Redesigning an antibody against a viral capsid protein, one round at a time

Our target is the capsid protein of a virus from the unclassified RNA virus group ShiM-2016, possibly a single domain of it. Here is its sequence: MSISLKDTKAAAVAYAIYRVRDNRAEYIGPAHSDLSKDMVILTSQAPKVTATSYGNRRSNLNVVQTTQVTTPVSSDQVKRDMKLDASASIPNGATLAQFKELTARLASALADDALVESFFLTGKIEY

The binder is an antibody variable fragment, a heavy chain paired with a light chain, and it starts out like this: VH: EVKLLESGGGLVKPGGSLKLSCTASGIILNIFPMSWVRQIPEKRLEWVASIDIDGNINYPDSVAGRFTISRDNVRNILYLQMSSLRSEDTALYYCARIGFGSYWGQGTLVTVSS VL: DIVMTQAAFSNPVTLGTSASISCRSTKSLLNIFGVNLLYWYLQKPGQSPQLLIYQGSNRASGVPNRFSSSGSGTDFTLRISRVEAEDVGVYYCAQDAYDPNTFGGGTKLEIK

Predicted starting complex, target first:
């Protein structure tokens, strides 16, 4: 069983199931090795129902890759993990159409190279 | 070349404590879940502790409250702190990555005897 | 805890014949993705366990195709066609579908 994602050139990248528990699935990609991560991790928490609320489902999709960077004390490269999380809190009973308005906005933000570079890589918060 | 090497086993009296170490080369211990597995000679394998990549820890009821697994990601060392040892804890203790891409050490012997 | 059950001994086998080793689990190992989280290990005399089969039926790297595993859910069978002298040892099934991981009691394979 695998998840097929796309790289920056729209080529398929297969992530194979590695480990599953009740609310967590771990997938490994083709670059995953004894020394480097290439993973997709899915988690989900069921809604907590109360007397006044059917609650929210909380889910996370995490993409993790090991990269190499220098340190302030050496030009030698060290391995550091880089990760991106997509988290959703979805009221129980929400429809796909309602949720897709959120996913469409997030996808367009992540596709905007200028926004990604200025915010994620340099930390600028401006408009 | 992947190597897992256990150390710290030995003879201990009932009620005593030991700390086992597993040094790893050729693999990084926080990329896959890691486990301690024990085996009484010519008997079955018994899982006794695991730690996943996020640091979540699990123990069977037989050792819960007495054993503590930990991982030093900087030094790439896996530990098992054992306390309140009993004669039934006598076994060869393996450091292992079980599942796909499996690696096991050679084991370190723990003997609990008066 | 999930109990994995194996018979302690197989019947001794003649070289070149087939052997089968059964494993039962108290809970289904089939996950929602259709993968059986069952594993087979061989422990040869004096050695650490080595992986033979992962995730139900996949052979680990370097394992000959005369080793195969079948079954789904709670019942699994490891088959060894054309048994060789080097196949002597104890075969363990194990599950990684539930915490804690658990092993079967092991089945010893002997050559006549």
């Amino acid at each position: 069983m695998s998840i097929s994602l796309k790289d920056t050139k729209a080529a398929a990248v297969a992530y194979a199931i590695y480990r599953v528990r009740d609310n967590r699935a771990e997938y490994i990609g083709p670059a995953h090795s004894d020394l480097s991560k290439d993973m997709v991790i899915l988690t989900s928490q069921a809604p907590k129902v109360t007397a006044t609320s059917y609650g929210n489902r909380r889910s996370n999709l995490n993409v993790v890759q090991t990269t190499q960077v220098t340190t302030p004390v050496s030009s030698d490269q060290v391995k550091r993990d880089m990760k991106l999380d997509a988290s959703a809190s979805i009221p129980n009973g929400a429809t796909l159409a309602q949720f897709k308005e959120l996913t469409a906005r997030l996808a367009s933000a992540l596709a905007d190279d200028a926004l990604v570079e200025s915010f994620f890589l340099t930390g600028k918060i401006e408009y | 070349e992947v190597k897992l090497l256990e150390s710290g086993g030995g003879l201990v009296k009932p009620g005593g404590s030991l700390k086992l170490s597993c040094t790893a080369s050729g693999i990084i211990l926080n990329i896959f879940p890691m486990s301690w597995v024990r085996q009484i000679p010519e008997k079955r394998l018994e899982w006794v502790a695991s730690i996943d990549i996020d640091g979540n820890i699990n123990y069977p009821d037989s050792v819960a409250g007495r054993f503590t697994i930990s991982r030093d990601n900087v030094r790439n060392i896996l530990y098992l702190q054992m306390s309140s040892l009993r004669s039934e804890d006598t076994a060869l203790y393996y450091c292992a990555r079980i599942g796909f891409g499996s690696y096991w050490g050679q084991g370190t012997l723990v003997t609990v005897s008066s | 805890d999930i109990v994995m059950t194996q018979a302690a001994f197989s019947n001794p086998v003649t070289l070149g014949t087939s052997a089968s080793i059964s494993c039962r689990s108290t809970k289904s190992l089939l996950n929602i993705f259709g993968v059986n989280l069952l594993y087979w290990y061989l422990q040869k005399p004096g050695q650490s366990p080595q992986l033979l089969i992962y995730q139900g039926s996949n052979r680990a790297s370097g394992v000959p195709n005369r080793f195969s595993s079948s079954g789904s859910g709670t019942d699994f069978t490891l088959r060894i066609s054309r048994v060789e002298a080097e196949d002597v040892g104890v075969y363990y099934c194990a599950q990684d579908a539930y915490d804690p991981n658990t092993f079967g009691g092991g089945t010893k394979l002997e050559i006549k």

Every pose and every outcome I describe is computed; nobody has tested any of these effects at the bench. Numbering simply runs along each chain as shown.

Now the site. The antibody sits on target strands rich in arginine, with Arg19, Arg21 and Arg24 close together, and hydrophobic residues such as Ile17, Val20, Ile28 and Met39 among them. Beside the strands is a loop carrying His32, Asp34 and Leu35. In the starting model, heavy Asp54 and light Asp96 and Asp99 form salt bridges with the arginines, while heavy Arg97 pairs with target Asp34. Heavy Asp52 lies near target Glu26, a like charge. Heavy Ile27, Ile28, Ile31 and Phe32 cover the loop, and light Phe33 rests on Met1, Ile17, Val20 and Ala25 of the target.

Each round edits the reference, meaning the best design so far. Try to guess each result before I give it.

The first round is heavy I28S + I31V with light F33Y. Heavy Ile28 shares a backbone-to-backbone hydrogen bond with target Asp34 and packs against Leu35; heavy Ile31 covers His32, Leu35, Ser36 and Lys37. Light Phe33 has the contacts I just listed. In comparison to the reference, the binder carrying these edits shows essentially no change in predicted affinity, so the reference stays. Ser28 keeps the backbone bond but loses Leu35. Val31 gains a backbone hydrogen bond to target His32, and light Tyr33 gains one to target Tyr27. Perhaps the gains and losses cancel.

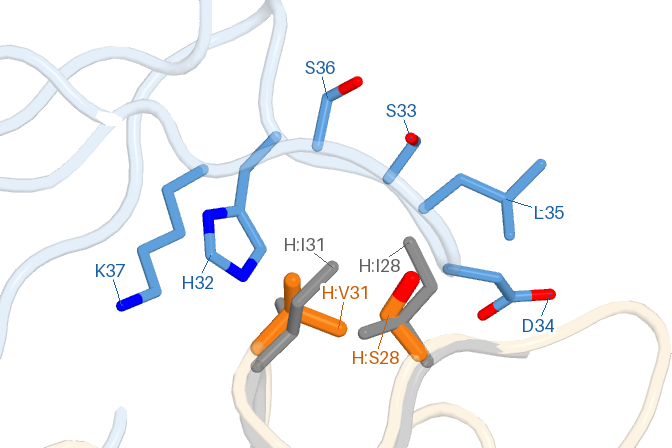
Heavy I31V and I28S, with old side chains in gray, new ones in orange, and target His32, Ser33, Asp34, Leu35, Ser36 and Lys37 in blue. Throughout, dashed lines are the polar contacts of just the one model drawn; the description keeps to bonds found in a majority of the models.

Next comes a single edit, light L37R. The leucine only grazes target Val20. Carrying L37R, the complex is predicted to be far less stable than the reference, which we keep. The model offers no pose we can trust, so there are no new contacts to read. A likely reason is that a long, charged side chain suits the hydrophobic surroundings of Val20 poorly.

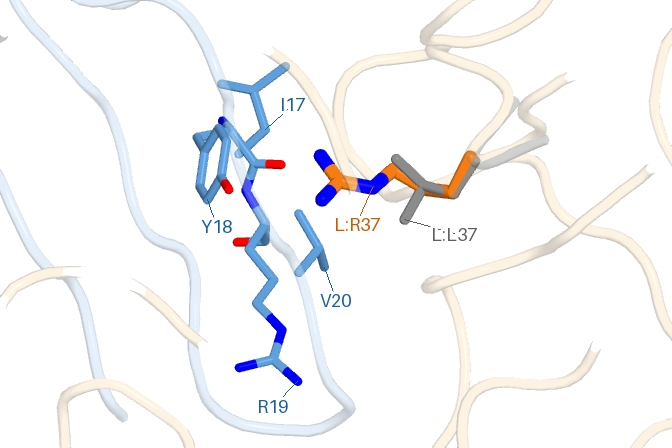
Light L37R, laid onto the earlier design's pose, near target Ile17, Tyr18, Arg19 and Val20.

The third round joins heavy F32M to light F33I + D99H. Heavy Phe32 packs on target Tyr18 and His32, light Phe33 on its hydrophobic cluster, and light Asp99 bridges to Arg21. The variant's predicted binding underperforms the reference by a wide margin, and the reference holds. Again the pose is unreliable. Losing the negative charge opposite Arg21 may contribute, but three edits moved together and we can't divide the blame.

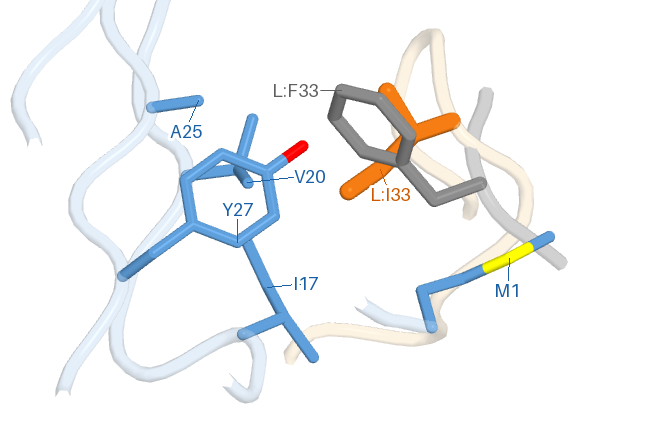
Light F33I, with target Met1, Ile17, Val20, Ala25 and Tyr27.

Now heavy I28H + P33Y with light D96E. Heavy Ile28 holds Asp34 and Leu35, heavy Pro33 rests on target Arg19, and light Asp96 bridges to Arg19 and Arg21 while its backbone bonds to Arg21. The binder carrying this set shows a large predicted loss of affinity, so we go back to the reference. No dependable pose emerges. Glu96 keeps the negative charge, so lost charge can't be the explanation there, and the contacts don't supply another.

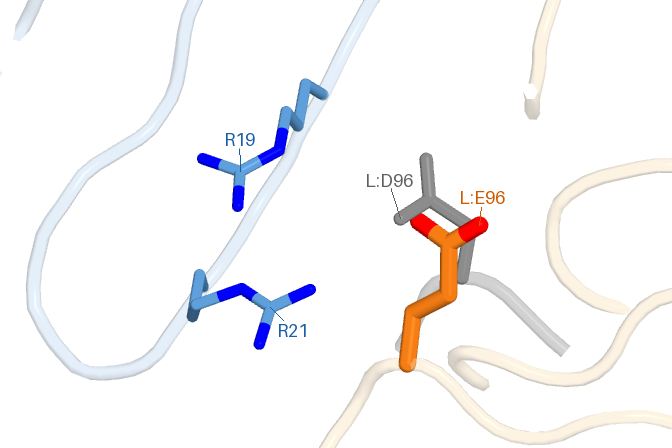
Light D96E, facing target Arg19 and Arg21.

Round five is heavy F32L + P33L with light F33A. The old residues are ones we know: Phe32 on target Tyr18 and His32, Pro33 on Arg19, and light Phe33 on its four neighbors. Carrying these edits, the complex is predicted to be more stable than the reference, and it becomes the new reference. Leu32 now packs on Tyr18, Ile28 and Met39, Leu33 stays on Arg19, and light Ala33 keeps only Met1. Heavy Ile53 moves from Met39 to Lys37. Leu32's wider hydrophobic contact may help, though nothing here isolates it.

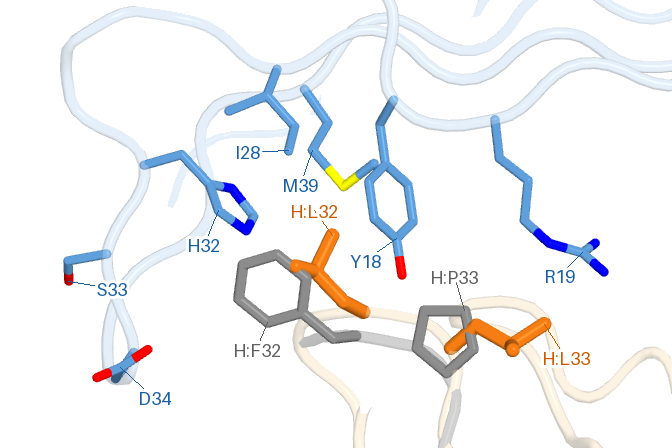
Heavy F32L and P33L, with target Tyr18, Arg19, Ile28, His32, Ser33, Asp34 and Met39.

From there we try heavy G26W + D54V + F100V. Gly26 lightly touches target Asp34 and Leu35, Asp54 bridges to Arg24, and Phe100 packs on Tyr18 and Ile28. This variant's predicted binding falls far short of the reference, which remains. The pose can't be trusted. Valine cannot form a salt bridge with Arg24, which is one plausible cost among three edits.

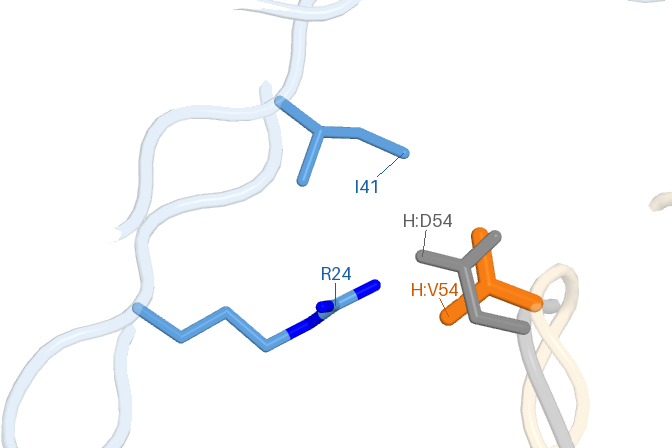
Heavy D54V, with target Arg24 and Ile41.

Next, heavy I28R + N30S with light A33V. Ile28 still holds Asp34 and Leu35, Asn30 merely brushes target Lys37, and light Ala33 sits on Met1. Against the reference, the edited binder shows a large loss in predicted affinity, and we discard it. The modelled interface is too uncertain to interpret. Arginine is a bulky, charged replacement for a side chain resting on Leu35, which may hurt, but the round doesn't separate it from the other two.

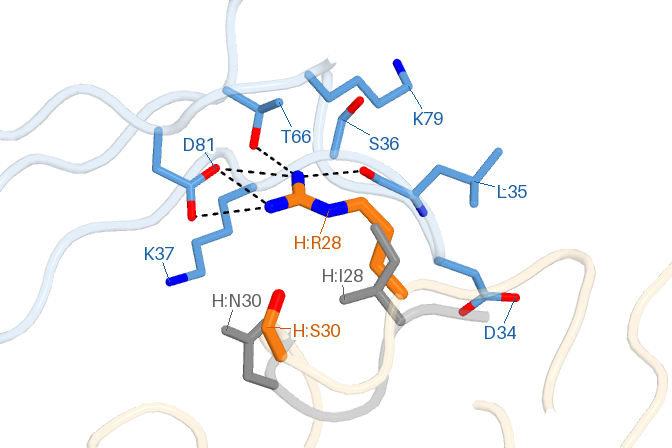
Heavy I28R and N30S, with target Asp34, Leu35, Ser36, Lys37, Thr66, Lys79 and Asp81.

Round eight takes heavy N30E + D54E and light D99W. Asn30 brushes Lys37, Asp54 bridges to Arg24, and light Asp99 now bridges to both Arg19 and Arg21. The complex is predicted to be far less stable than the reference, so nothing carries forward. Once more there is no pose to rely on. Trp99 has no charge to offer the two arginines, a probable handicap; Glu54 does keep its charge, so that position stays unexplained.

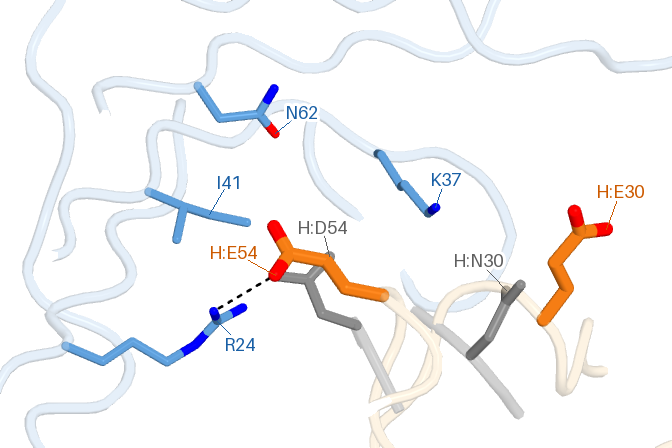
Heavy D54E and N30E, with target Arg24, Lys37, Ile41 and Asn62.

A single edit follows, heavy I28L, at the residue that bonds to Asp34 and packs on Leu35. The I28L variant's predicted binding parallels the reference, which we leave as it is. Leu28 makes the same contacts, as we might expect from two hydrophobic side chains of similar size.

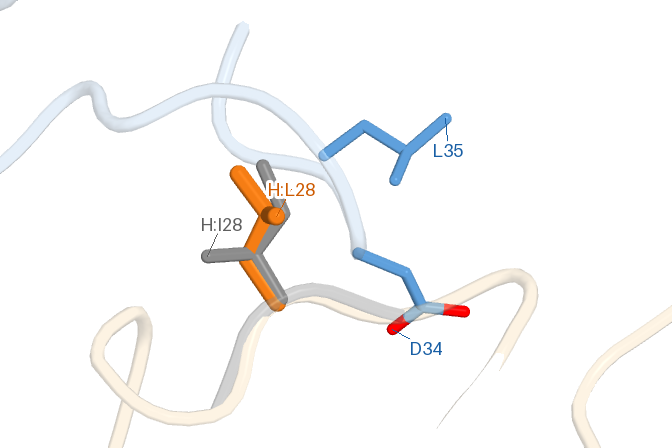
Heavy I28L, with target Asp34 and Leu35.

Another single edit is heavy I31V. In this reference, Ile31 packs on target His32, Asp34, Leu35, Ser36 and Lys37. In comparison to the reference, the binder carrying I31V shows a predicted gain in affinity, and it becomes the reference. Val31 gives up Leu35 but makes a backbone hydrogen bond to His32. Elsewhere, heavy Leu33 gains a backbone bond to Tyr18 and Ile53 regains Met39, while light Asp99 loses Arg19. The smaller side chain probably fits this loop better.

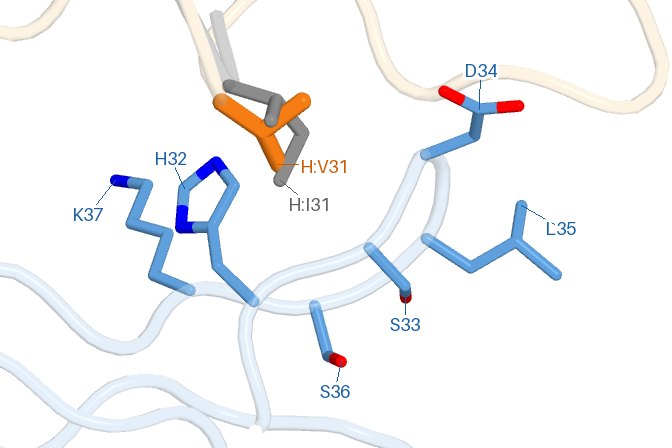
Heavy I31V, with target His32, Ser33, Asp34, Leu35, Ser36 and Lys37.

Now heavy N58Y with light N31G + N101P. Heavy Asn58 has no steady contact, light Asn31 packs on target Val20, and light Asn101 skims Arg19 and Arg21. With these edits the complex is predicted to be more stable than the reference, and it takes over that role. Tyr58 only skims Arg19 and Arg24, Gly31 touches nothing steadily, and Pro101 grazes Arg21. Light Asp99 recovers its bridge to Arg19, and the backbone bond to Tyr18 passes from heavy Leu33 to Phe100. The new side chains touch so little that their own contacts don't explain the gain.

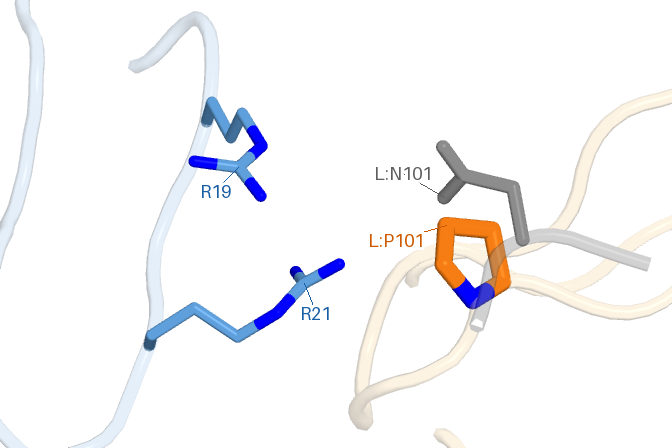
Light N101P, near target Arg19 and Arg21.

The next set is heavy D52G with light D96Y + A97S. Heavy Asp52 bridges to Arg24 despite nearby Glu26, light Asp96 bridges to Arg21 and bonds to it through its backbone, and light Ala97 barely meets Val20 and Arg21. The variant's predicted binding is far weaker than the reference's, and the reference stands. The pose shifts: Gly52 has no steady contact, Tyr96 packs on Tyr18, and Ser97 bonds to the backbones of Tyr18 and Val20. Removing two acids that face arginines is the likeliest cost, even though heavy Asp54 now reaches Arg21.

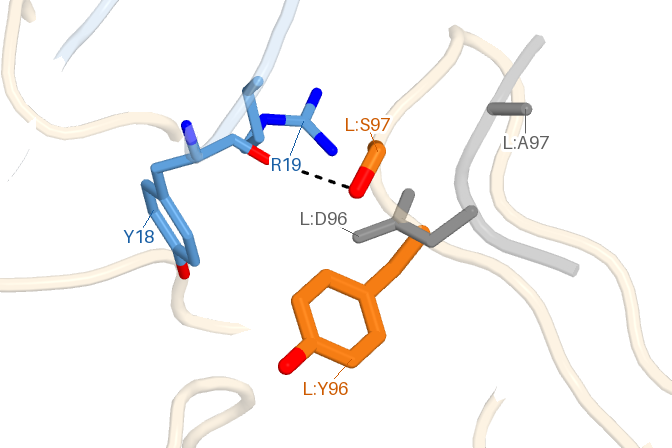
Light D96Y and A97S, with the old binder laid onto the new pose, beside target Tyr18 and Arg19.

Then heavy I28H with light I32Y + D96L. Heavy Ile28 has its usual contacts, light Ile32 packs on Val20, and light Asp96 holds Arg21. The edited binder shows a large predicted loss of affinity, so we revert. His28 keeps the old contacts and adds a side-chain hydrogen bond to the backbone of Leu35. Tyr32 finds no steady partner, and Leu96 hardly reaches Val20. The missing charge opposite Arg21 is a reasonable suspect, but not a proven one.

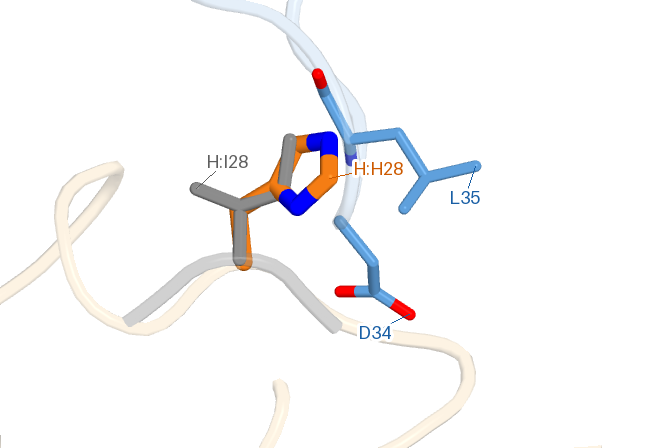
Heavy I28H, with target Asp34 and Leu35.

Heavy L33P comes alone, at the leucine resting on target Arg19. Carrying L33P, the complex is predicted to be far less stable than the reference, which we retain. Pro33 packs on both Tyr18 and Arg19, so local contact isn't what's missing. But light Asp99 loses Arg19 and ends up near target Asp22, where like charges should repel.

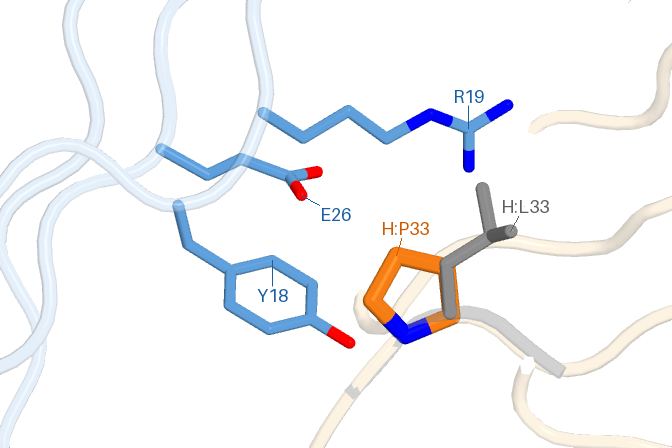
Heavy L33P, with target Tyr18, Arg19 and Glu26.

Round fifteen is heavy I27H + D54Y + G99S. Ile27 packs on target Asp34, Asp54 bridges to Arg24, and Gly99 grazes Tyr18. This variant's predicted binding underperforms the reference badly, and the reference is unchanged. No credible pose comes back. Tyrosine lacks the negative charge that pairs with Arg24, which may be part of the problem.

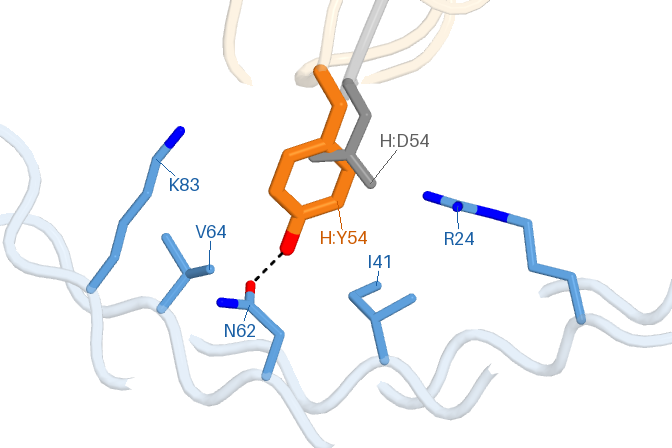
Heavy D54Y, with target Arg24, Ile41, Asn62, Val64 and Lys83.

That was the last round, so the overall best is the design from round eleven. It carries heavy I31V + F32L + P33L + N58Y and light N31G + F33A + N101P, and it is predicted to bind far better than the start, through an interface modelled with moderate confidence: VH: EVKLLESGGGLVKPGGSLKLSCTASGIILNVLLMSWVRQIPEKRLEWVASIDIDGNIYYPDSVAGRFTISRDNVRNILYLQMSSLRSEDTALYYCARIGFGSYWGQGTLVTVSS VL: DIVMTQAAFSNPVTLGTSASISCRSTKSLLGIAGVNLLYWYLQKPGQSPQLLIYQGSNRASGVPNRFSSSGSGTDFTLRISRVEAEDVGVYYCAQDAYDPPTFGGGTKLEIK

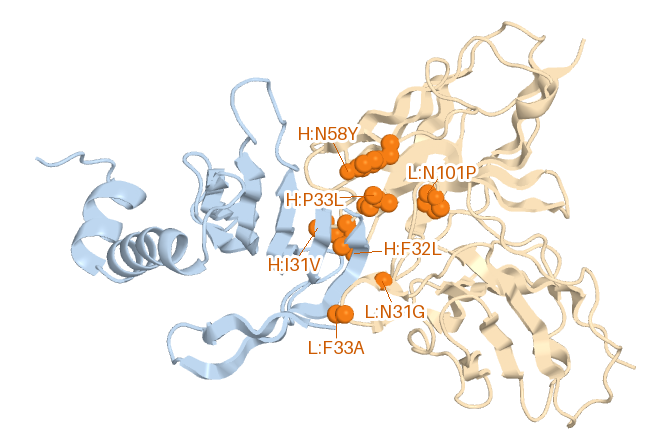
The whole final complex, target in pale blue and binder in pale orange, with side chains that differ from the start as orange spheres.

So what does this target want? First, the predictions favor acids facing its arginines: heavy Asp52 and Asp54, light Asp96 and Asp99. Every round that changed one of them lost heavily, even where glutamate replaced Asp54 or Asp96, though always with other edits alongside.

Second, they favor modest hydrophobic side chains along the heavy chain's first loop. At 31, valine beats isoleucine when tested alone. At 33, leucine is far better than proline in the final setting. Leucine at 32 arrived in a winning group, so its own share is unknown. At 28, isoleucine and leucine look equivalent and serine passed in a neutral group, while histidine and arginine appeared only in losing ones.

Third, keep charge away from light 37, where arginine alone was costly. Light 33 is less clear: alanine came with a gain and tyrosine with no change, while isoleucine and valine came with losses, all in mixed rounds.

Finally, heavy Arg97 and Tyr103, both on target Asp34, were never edited. The model suggests keeping them, but no round puts that to the test.